Minibinder design review: the HigA family antidote protein

Target, a HigA family addiction module antidote protein from Pseudomonadota: MATVAHHPGEVLAQQLEAVGVSPTELARQLDVPANRITQIVKGKRGITGDSALRLAHWFGNEPHFWMDLQARYDLNLAEAESGQAIRALPTGPSARRHKTNKHVQGA

Starting minibinder, 83 residues: SEEERVAREIREVLEEIAKEPGSRIMSNHVRRKLDKFTASELEILLRLLREIYRALRERDLERYLRALRDFVKAYREFLKRAQ

This is the structural model for those sequences.
Amino acid sequence: MATVAHHPGEVLAQQLEAVGVSPTELARQLDVPANRITQIVKGKRGITGDSALRLAHWFGNEPHFWMDLQARYDLNLAEAESGQAIRALPTGPSARRHKTNKHVQGA
Amino acid sequence: SEEERVAREIREVLEEIAKEPGSRIMSNHVRRKLDKFTASELEILLRLLREIYRALRERDLERYLRALRDFVKAYREFLKRAQ
Repeated sequence: MATVAHHPGEVLAQQLEAVGVSPTELARQLDVPANRITQIVKGKRGITGDSALRLAHWFGNEPHFWMDLQARYDLNLAEAESGQAIRALPTGPSARRHKTNKHVQGA
Repeated sequence: SEEERVAREIREVLEEIAKEPGSRIMSNHVRRKLDKFTASELEILLRLLREIYRALRERDLERYLRALRDFVKAYREFLKRAQ
């Protein structure tokens, strides 16, 4: 079973619930269409830089808080879908430790 | 009083949460409602806020989401009881 990726909308939904503000009301205050916020909360839309700036302004935190949540989600999703295949690909020469000496190197 | 002691500790944790990576709106909302809760309710909220703070410091998103969800559920239930 692939690891469940936590969409950043889960954090947004919980923080809104704590203070009793609906996603639709937040969208109105952020001057964005309601479906932008409701779809983020439902996990159907990602957080863009524009959304991160607006959310950070409203919540009083850093835009990178929201972007980091999105980046973690994107990586977790990609890992679940492609991680094993990607790990089978070659690495660049400097990323590997030498396990056998196949030629004179670094002299 | 016990309520006053626990409320002070909650305010301290909320201030730390607001710093890293802070949700000032939630922290302010909670701070304004503390006088509505019993001592036992405040102890539950304090424990959960400490878990949120620890998860934030450790950058543990999974633990953060669990603690946040548990905190919000308890907080909203206690607010409903108090009204």

The site was largely helical. The binder's fourth helix lay against target His6, Glu10, Val11, Gln14, Gln15, Glu17 and Ala18, also reaching Phe65, Leu69 and Arg72. Its second helix and the preceding loop met target Val19, Trp58, Phe59 and Asn61. All structures and binding changes described here were computed from modelled interfaces, not measured.

Variant 1. R24K, L68E and R69L sharply lowered predicted affinity relative to the starting design. No reliable pose emerged. Binder Leu68 had rested on target Val11 and Gln14, and binder Arg69 had formed a salt bridge with target Glu10. Putting charge on a nonpolar contact while removing an ion pair probably hurt.

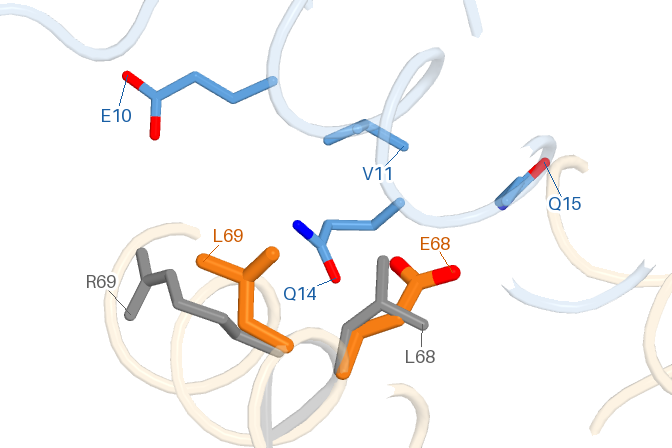
R69L and L68E overlaid on the earlier pose near target Glu10, Val11, Gln14 and Gln15, with old side chains gray, new ones orange and target residues blue. Here and below, any dashes link polar atoms that lie close in one sampled model; only those that persist from model to model count as bonds in the text.

Variant 2. With Y64K, L68W and Y75R, predicted affinity was much lower and the placement uncertain. Binder Tyr64 had covered target Val11 and Phe65 and hydrogen-bonded to Gln15. Lysine may have suited that greasy patch poorly, and tryptophan may have crowded it.

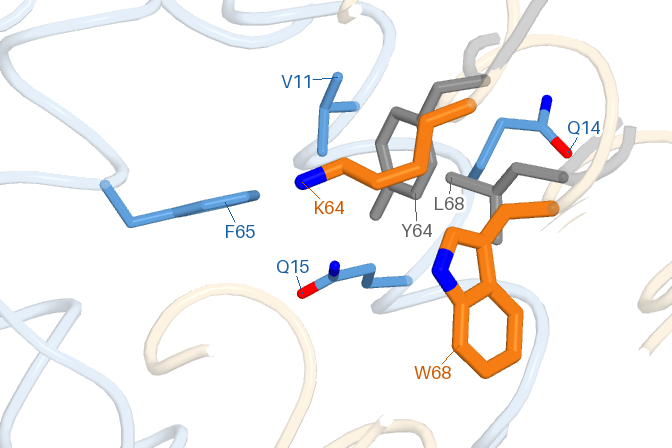
Y64K and L68W overlaid on the earlier pose near target Val11, Gln14, Gln15 and Phe65.

Variant 3. S23T, H29R and L61K were expected to reduce affinity greatly. The model could not settle on a pose. Binder Leu61 had leaned on target Leu69 and Arg72, where lysine risked repulsion. Binder Ser23's hydrogen bond to target Gln15 and His29's contact with target Val19 were also at stake.

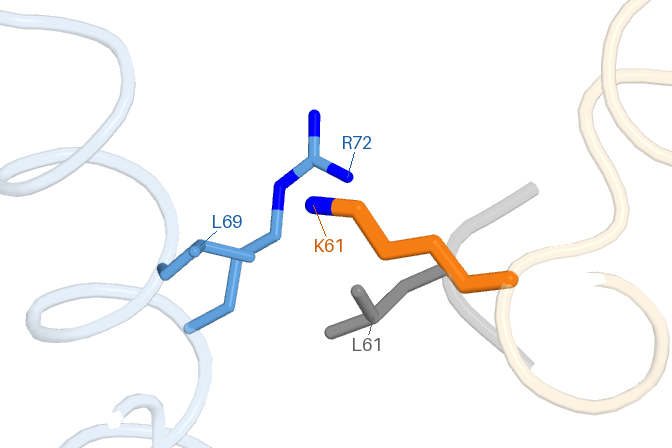
L61K beside target Leu69 and Arg72.

Variant 4. I25V, M26L and R69K were expected to enhance affinity, and this variant became the running best. Binder Val25 kept its packing on target Trp58 and Phe59 and its backbone bond to Phe59, but left Val19. Binder Leu26 only grazed target Ala18 and Val19, while Lys69 preserved the salt bridge to target Glu10. These contacts did not explain the gain.

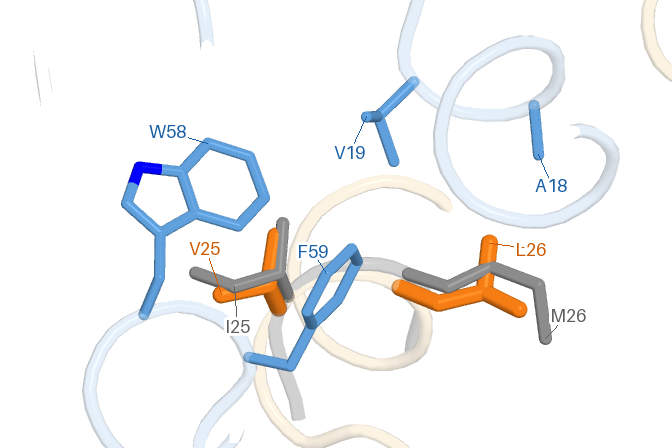
I25V and M26L near target Ala18, Val19, Trp58 and Phe59.

Variant 5. L56F, V72A and Y75R gave far lower predicted affinity than the running best. Binder Phe56 gained packing on target Phe65, but the smaller Ala72 lost target Gln14. Binder residues 22 to 24 also lost hydrogen bonds to target Asn61, Gln15 and Phe59. A new bond to target Gly60 and extra packing elsewhere apparently did not compensate.

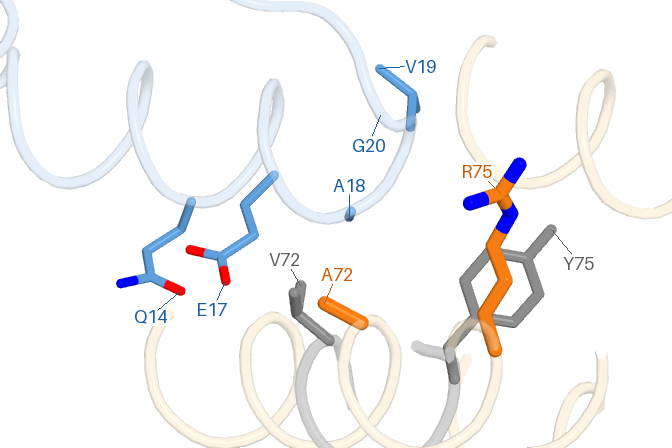
V72A and Y75R near target Gln14, Glu17, Ala18, Val19 and Gly20.

Variant 6. After E62M, R66G and R76Q, predicted affinity was lower. Binder Met62 packed against target His6, and Gln76 bonded to the backbone of target Glu17 and Ala18, but binder Ser23 lost its bond to target Gln15. Binder position 66 made no lasting contact either way, though glycine could have destabilized its helix.

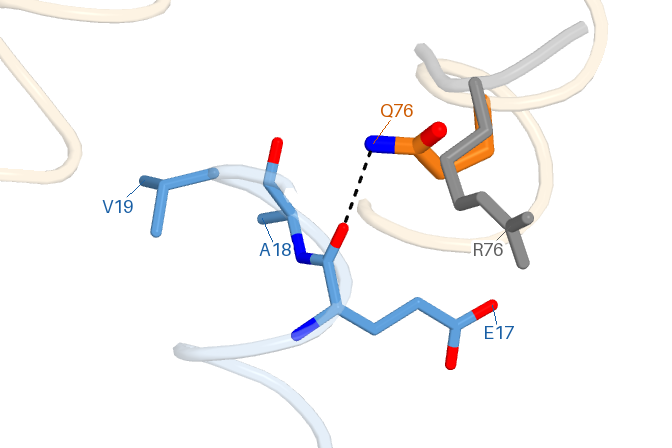
R76Q beside target Glu17, Ala18 and Val19.

Variant 7. The combination of V25E, L65Y and R76L was expected to reduce affinity. Binder Tyr65 added a bond to the target His6 backbone and reached Leu69, and binder Leu76 settled against target Glu17. However, the salt bridge to target Glu10 disappeared, as did binder Val72's contact with Glu17. Binder Glu25 kept valine's contacts, perhaps at the cost of placing charge against aromatic rings.

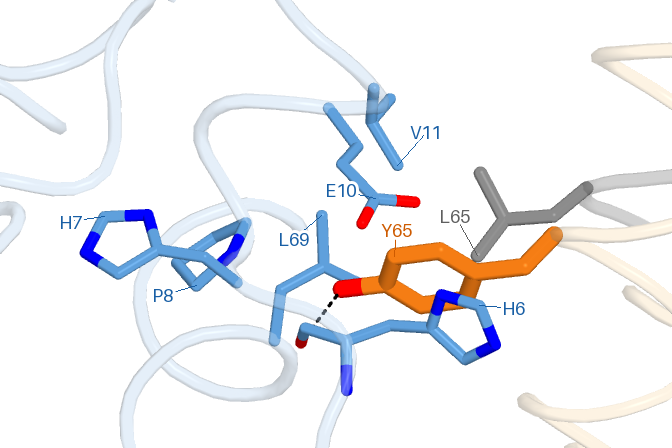
L65Y near target His6, His7, Pro8, Glu10, Val11 and Leu69.

Variant 8. L26Q, L65E and R66H left predicted affinity much lower. There was no trustworthy pose to inspect. Binder Leu65 had sat on target His6, Glu10 and Val11, so glutamate there plausibly lost nonpolar packing and repelled Glu10.

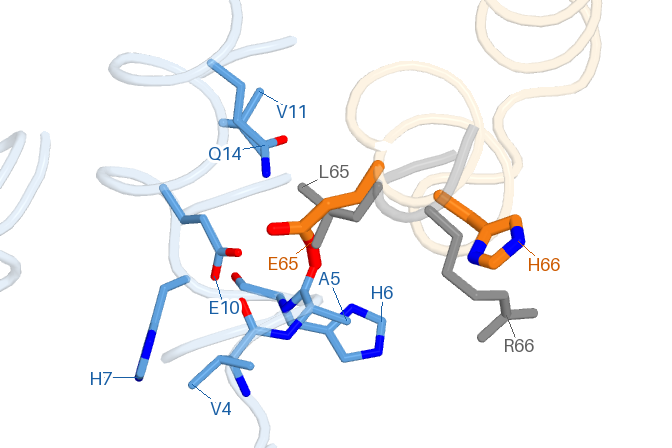
L65E and R66H with target Val4, Ala5, His6, His7, Glu10, Val11 and Gln14.

Variant 9. For R24V, L26I and Y75E, predicted affinity was again far lower, with no dependable placement. Binder Arg24 had touched target Gly60 and bonded backbone to backbone with Phe59, while the other two positions scarcely met the target. Two new beta-branched side chains may have disturbed the start of the second helix.

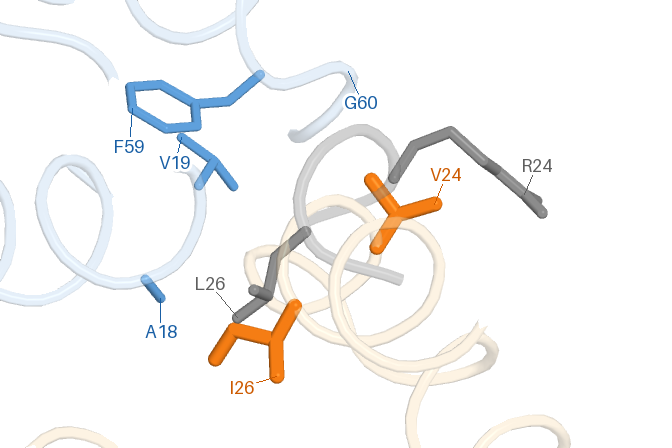
R24V and L26I near target Ala18, Val19, Phe59 and Gly60.

Variant 10. G22Q, Y64H and R76N were expected to reduce affinity severely. The pose was unresolved. Binder Gly22 had made a backbone bond to target Asn61, possibly helped by glycine's flexibility. Histidine at binder position 64 would also offer target Val11 and Phe65 a smaller, more polar ring.

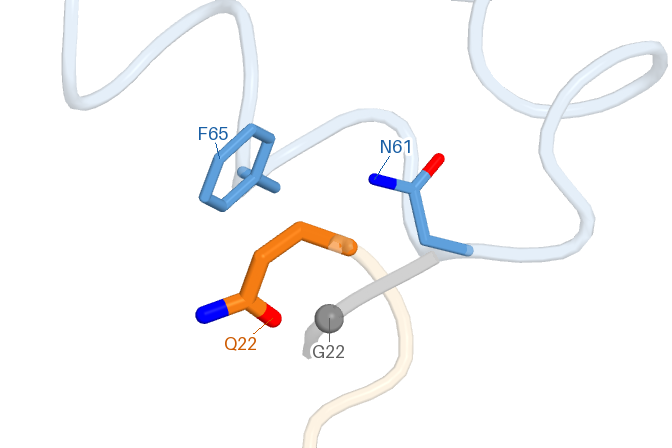
G22Q beside target Asn61 and Phe65.

Variant 11. R24G, Y64R and L68I brought a large drop in predicted affinity. No convincing complex formed in the model. Binder Tyr64 and Leu68 had shared target Val11, and a charged side chain beside a differently branched one may have spoiled that fit. Glycine at binder position 24 could also have loosened the segment bonded to target Phe59.

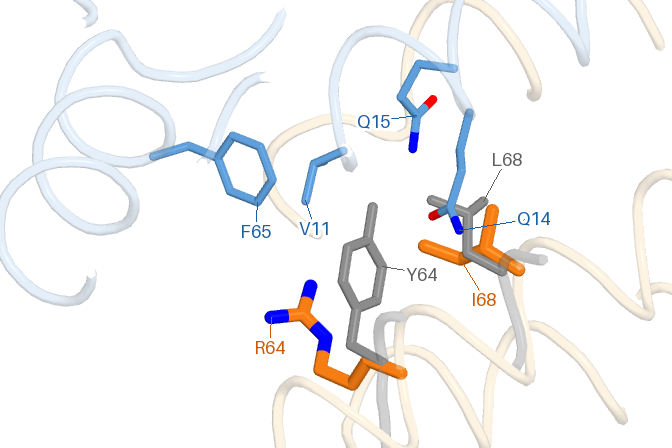
Y64R and L68I near target Val11, Gln14, Gln15 and Phe65.

Variant 12. With V25I, L61S and Y64I, predicted affinity fell steeply, and the binder found no clear pose. Isoleucine had already been accommodated at binder position 25. The likelier causes were shortening binder Leu61 beside target Leu69 and Arg72, and removing the ring against target Val11 and Phe65.

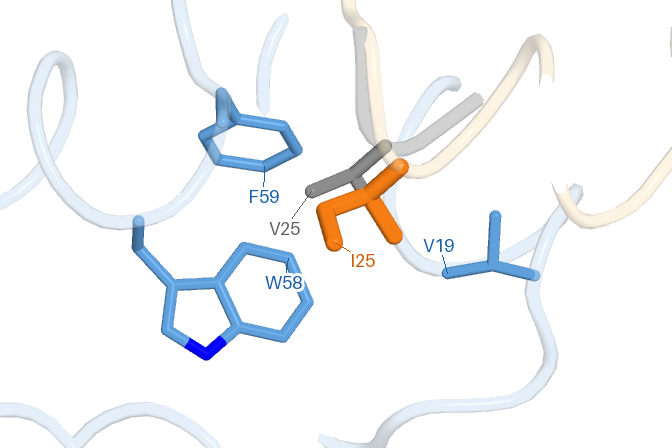
V25I near target Val19, Trp58 and Phe59.

Variant 13. P21K, Y64F and R66H gave much higher predicted affinity, and all three were carried forward in the new running best. Binder Lys21 lay against target Glu62, a complementary charge. Binder Phe64 kept the packing on target Val11 and Phe65 without the Gln15 bond, and His66 made no lasting contact. Binder Ser23 gained packing and a hydrogen bond at target Phe59, while Gly22 lost its bond to target Asn61. Replacing proline may have let the loop reseat, though no mutation was tested alone.

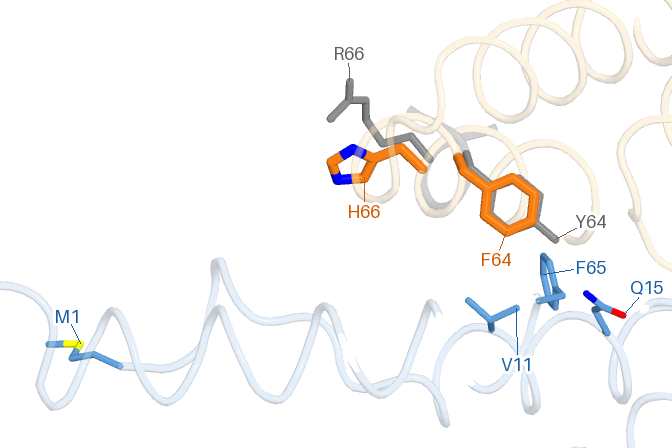
Y64F and R66H with target Met1, Val11, Gln15 and Phe65.

Variant 14. V25Y, L61E and F64W were expected to reduce affinity substantially. Binder Tyr25 added target Val19, Glu61 traded packing for a salt bridge with target Arg72, and Trp64 stayed on target Val11 and Phe65. Binder Leu68 lost Val11, however, and Arg76 lost a bond to the target Ala18 backbone. The larger rings may have displaced their neighbors.

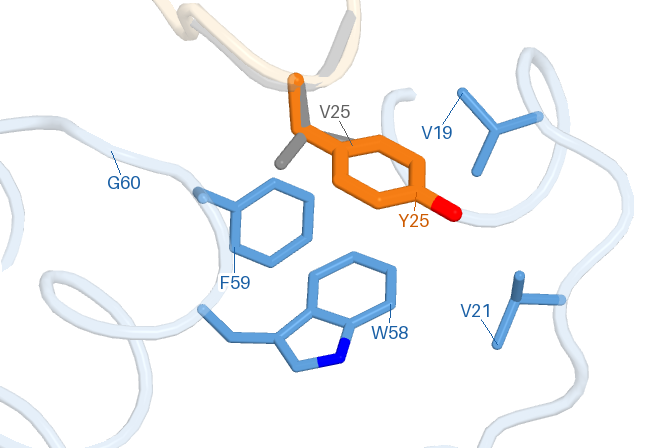
V25Y near target Val19, Val21, Trp58, Phe59 and Gly60.

Variant 15. E62D, F64M and L65I lowered predicted affinity. Binder Asp62 still met target His6, but Met64 merely brushed target Val11 and Phe65, and Ile65 lost target Glu10. Binder Ser23 and Arg76 each lost a hydrogen bond, while His29 gained one to target Ala18. Thinner packing around target Val11 was a plausible cause.

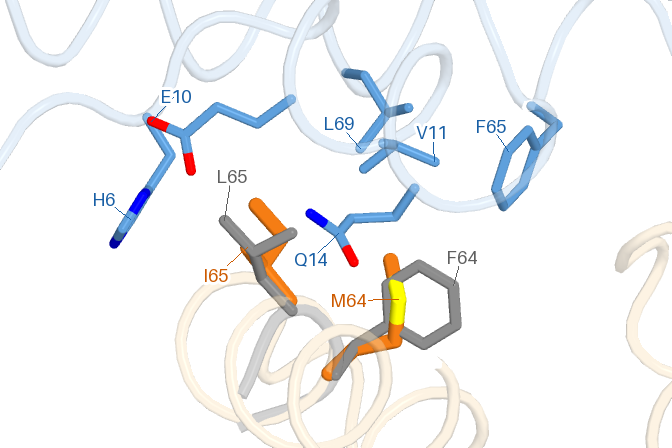
L65I and F64M near target His6, Glu10, Val11, Gln14, Phe65 and Leu69.

Variant 16. With E16K, K21N and F64Y, predicted affinity was higher, making this the running best. Binder Asn21 touched target Asn61, Glu62 and Phe65 and hydrogen-bonded to the first two. Binder Tyr64 restored the bond to target Gln15, while Lys16 had no stable contact. The added bonds probably helped, but their shares could not be separated.

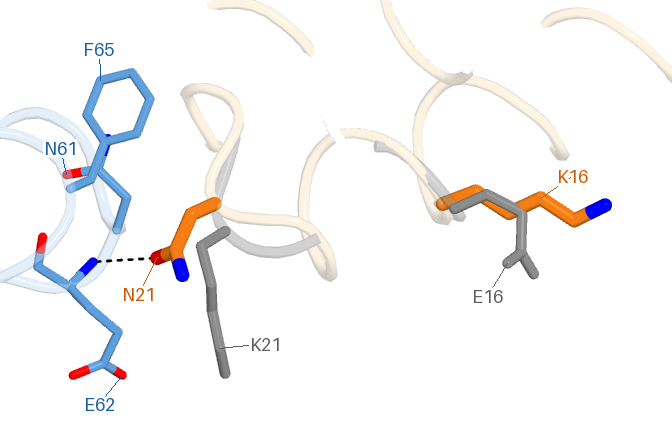
K21N and E16K with target Asn61, Glu62 and Phe65.

Variant 16 was the best overall, with a confidently modelled interface and far higher predicted affinity than the start. It carried E16K, P21N, I25V, M26L, R66H and R69K.

Final sequence: SEEERVAREIREVLEKIAKENGSRVLSNHVRRKLDKFTASELEILLRLLREIYRALRERDLERYLHALKDFVKAYREFLKRAQ

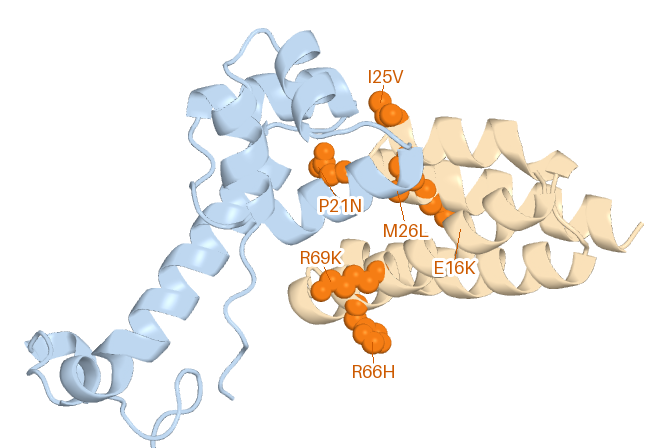
The final complex, with the target pale blue, the binder pale orange and side chains that differ from the start as orange spheres.

Because mutations always came in groups, the preferences at single positions remained inferences. The predictions favored a nonpolar face on the binder's fourth helix: tyrosine or phenylalanine at 64 against target Val11 and Phe65, leucines at 65 and 68 around Val11, leucine at 61 against target Leu69 and Arg72, and valine at 72 against target Gln14, Glu17 and Ala18. Lysine or arginine at binder position 69 supplied the partner for target Glu10.

At the other end of the site, the predictions favored binder Arg24 and a compact hydrophobic residue such as Val25, both backbone-bonded to target Phe59. A polar residue at binder position 21, asparagine in the best design, suited target Asn61 and Glu62. They argued against charge at binder positions 61, 64, 65 and 68, tryptophan at 64 or 68, and gaining peripheral contacts at the expense of packing on target Val11 or bonding to target Phe59.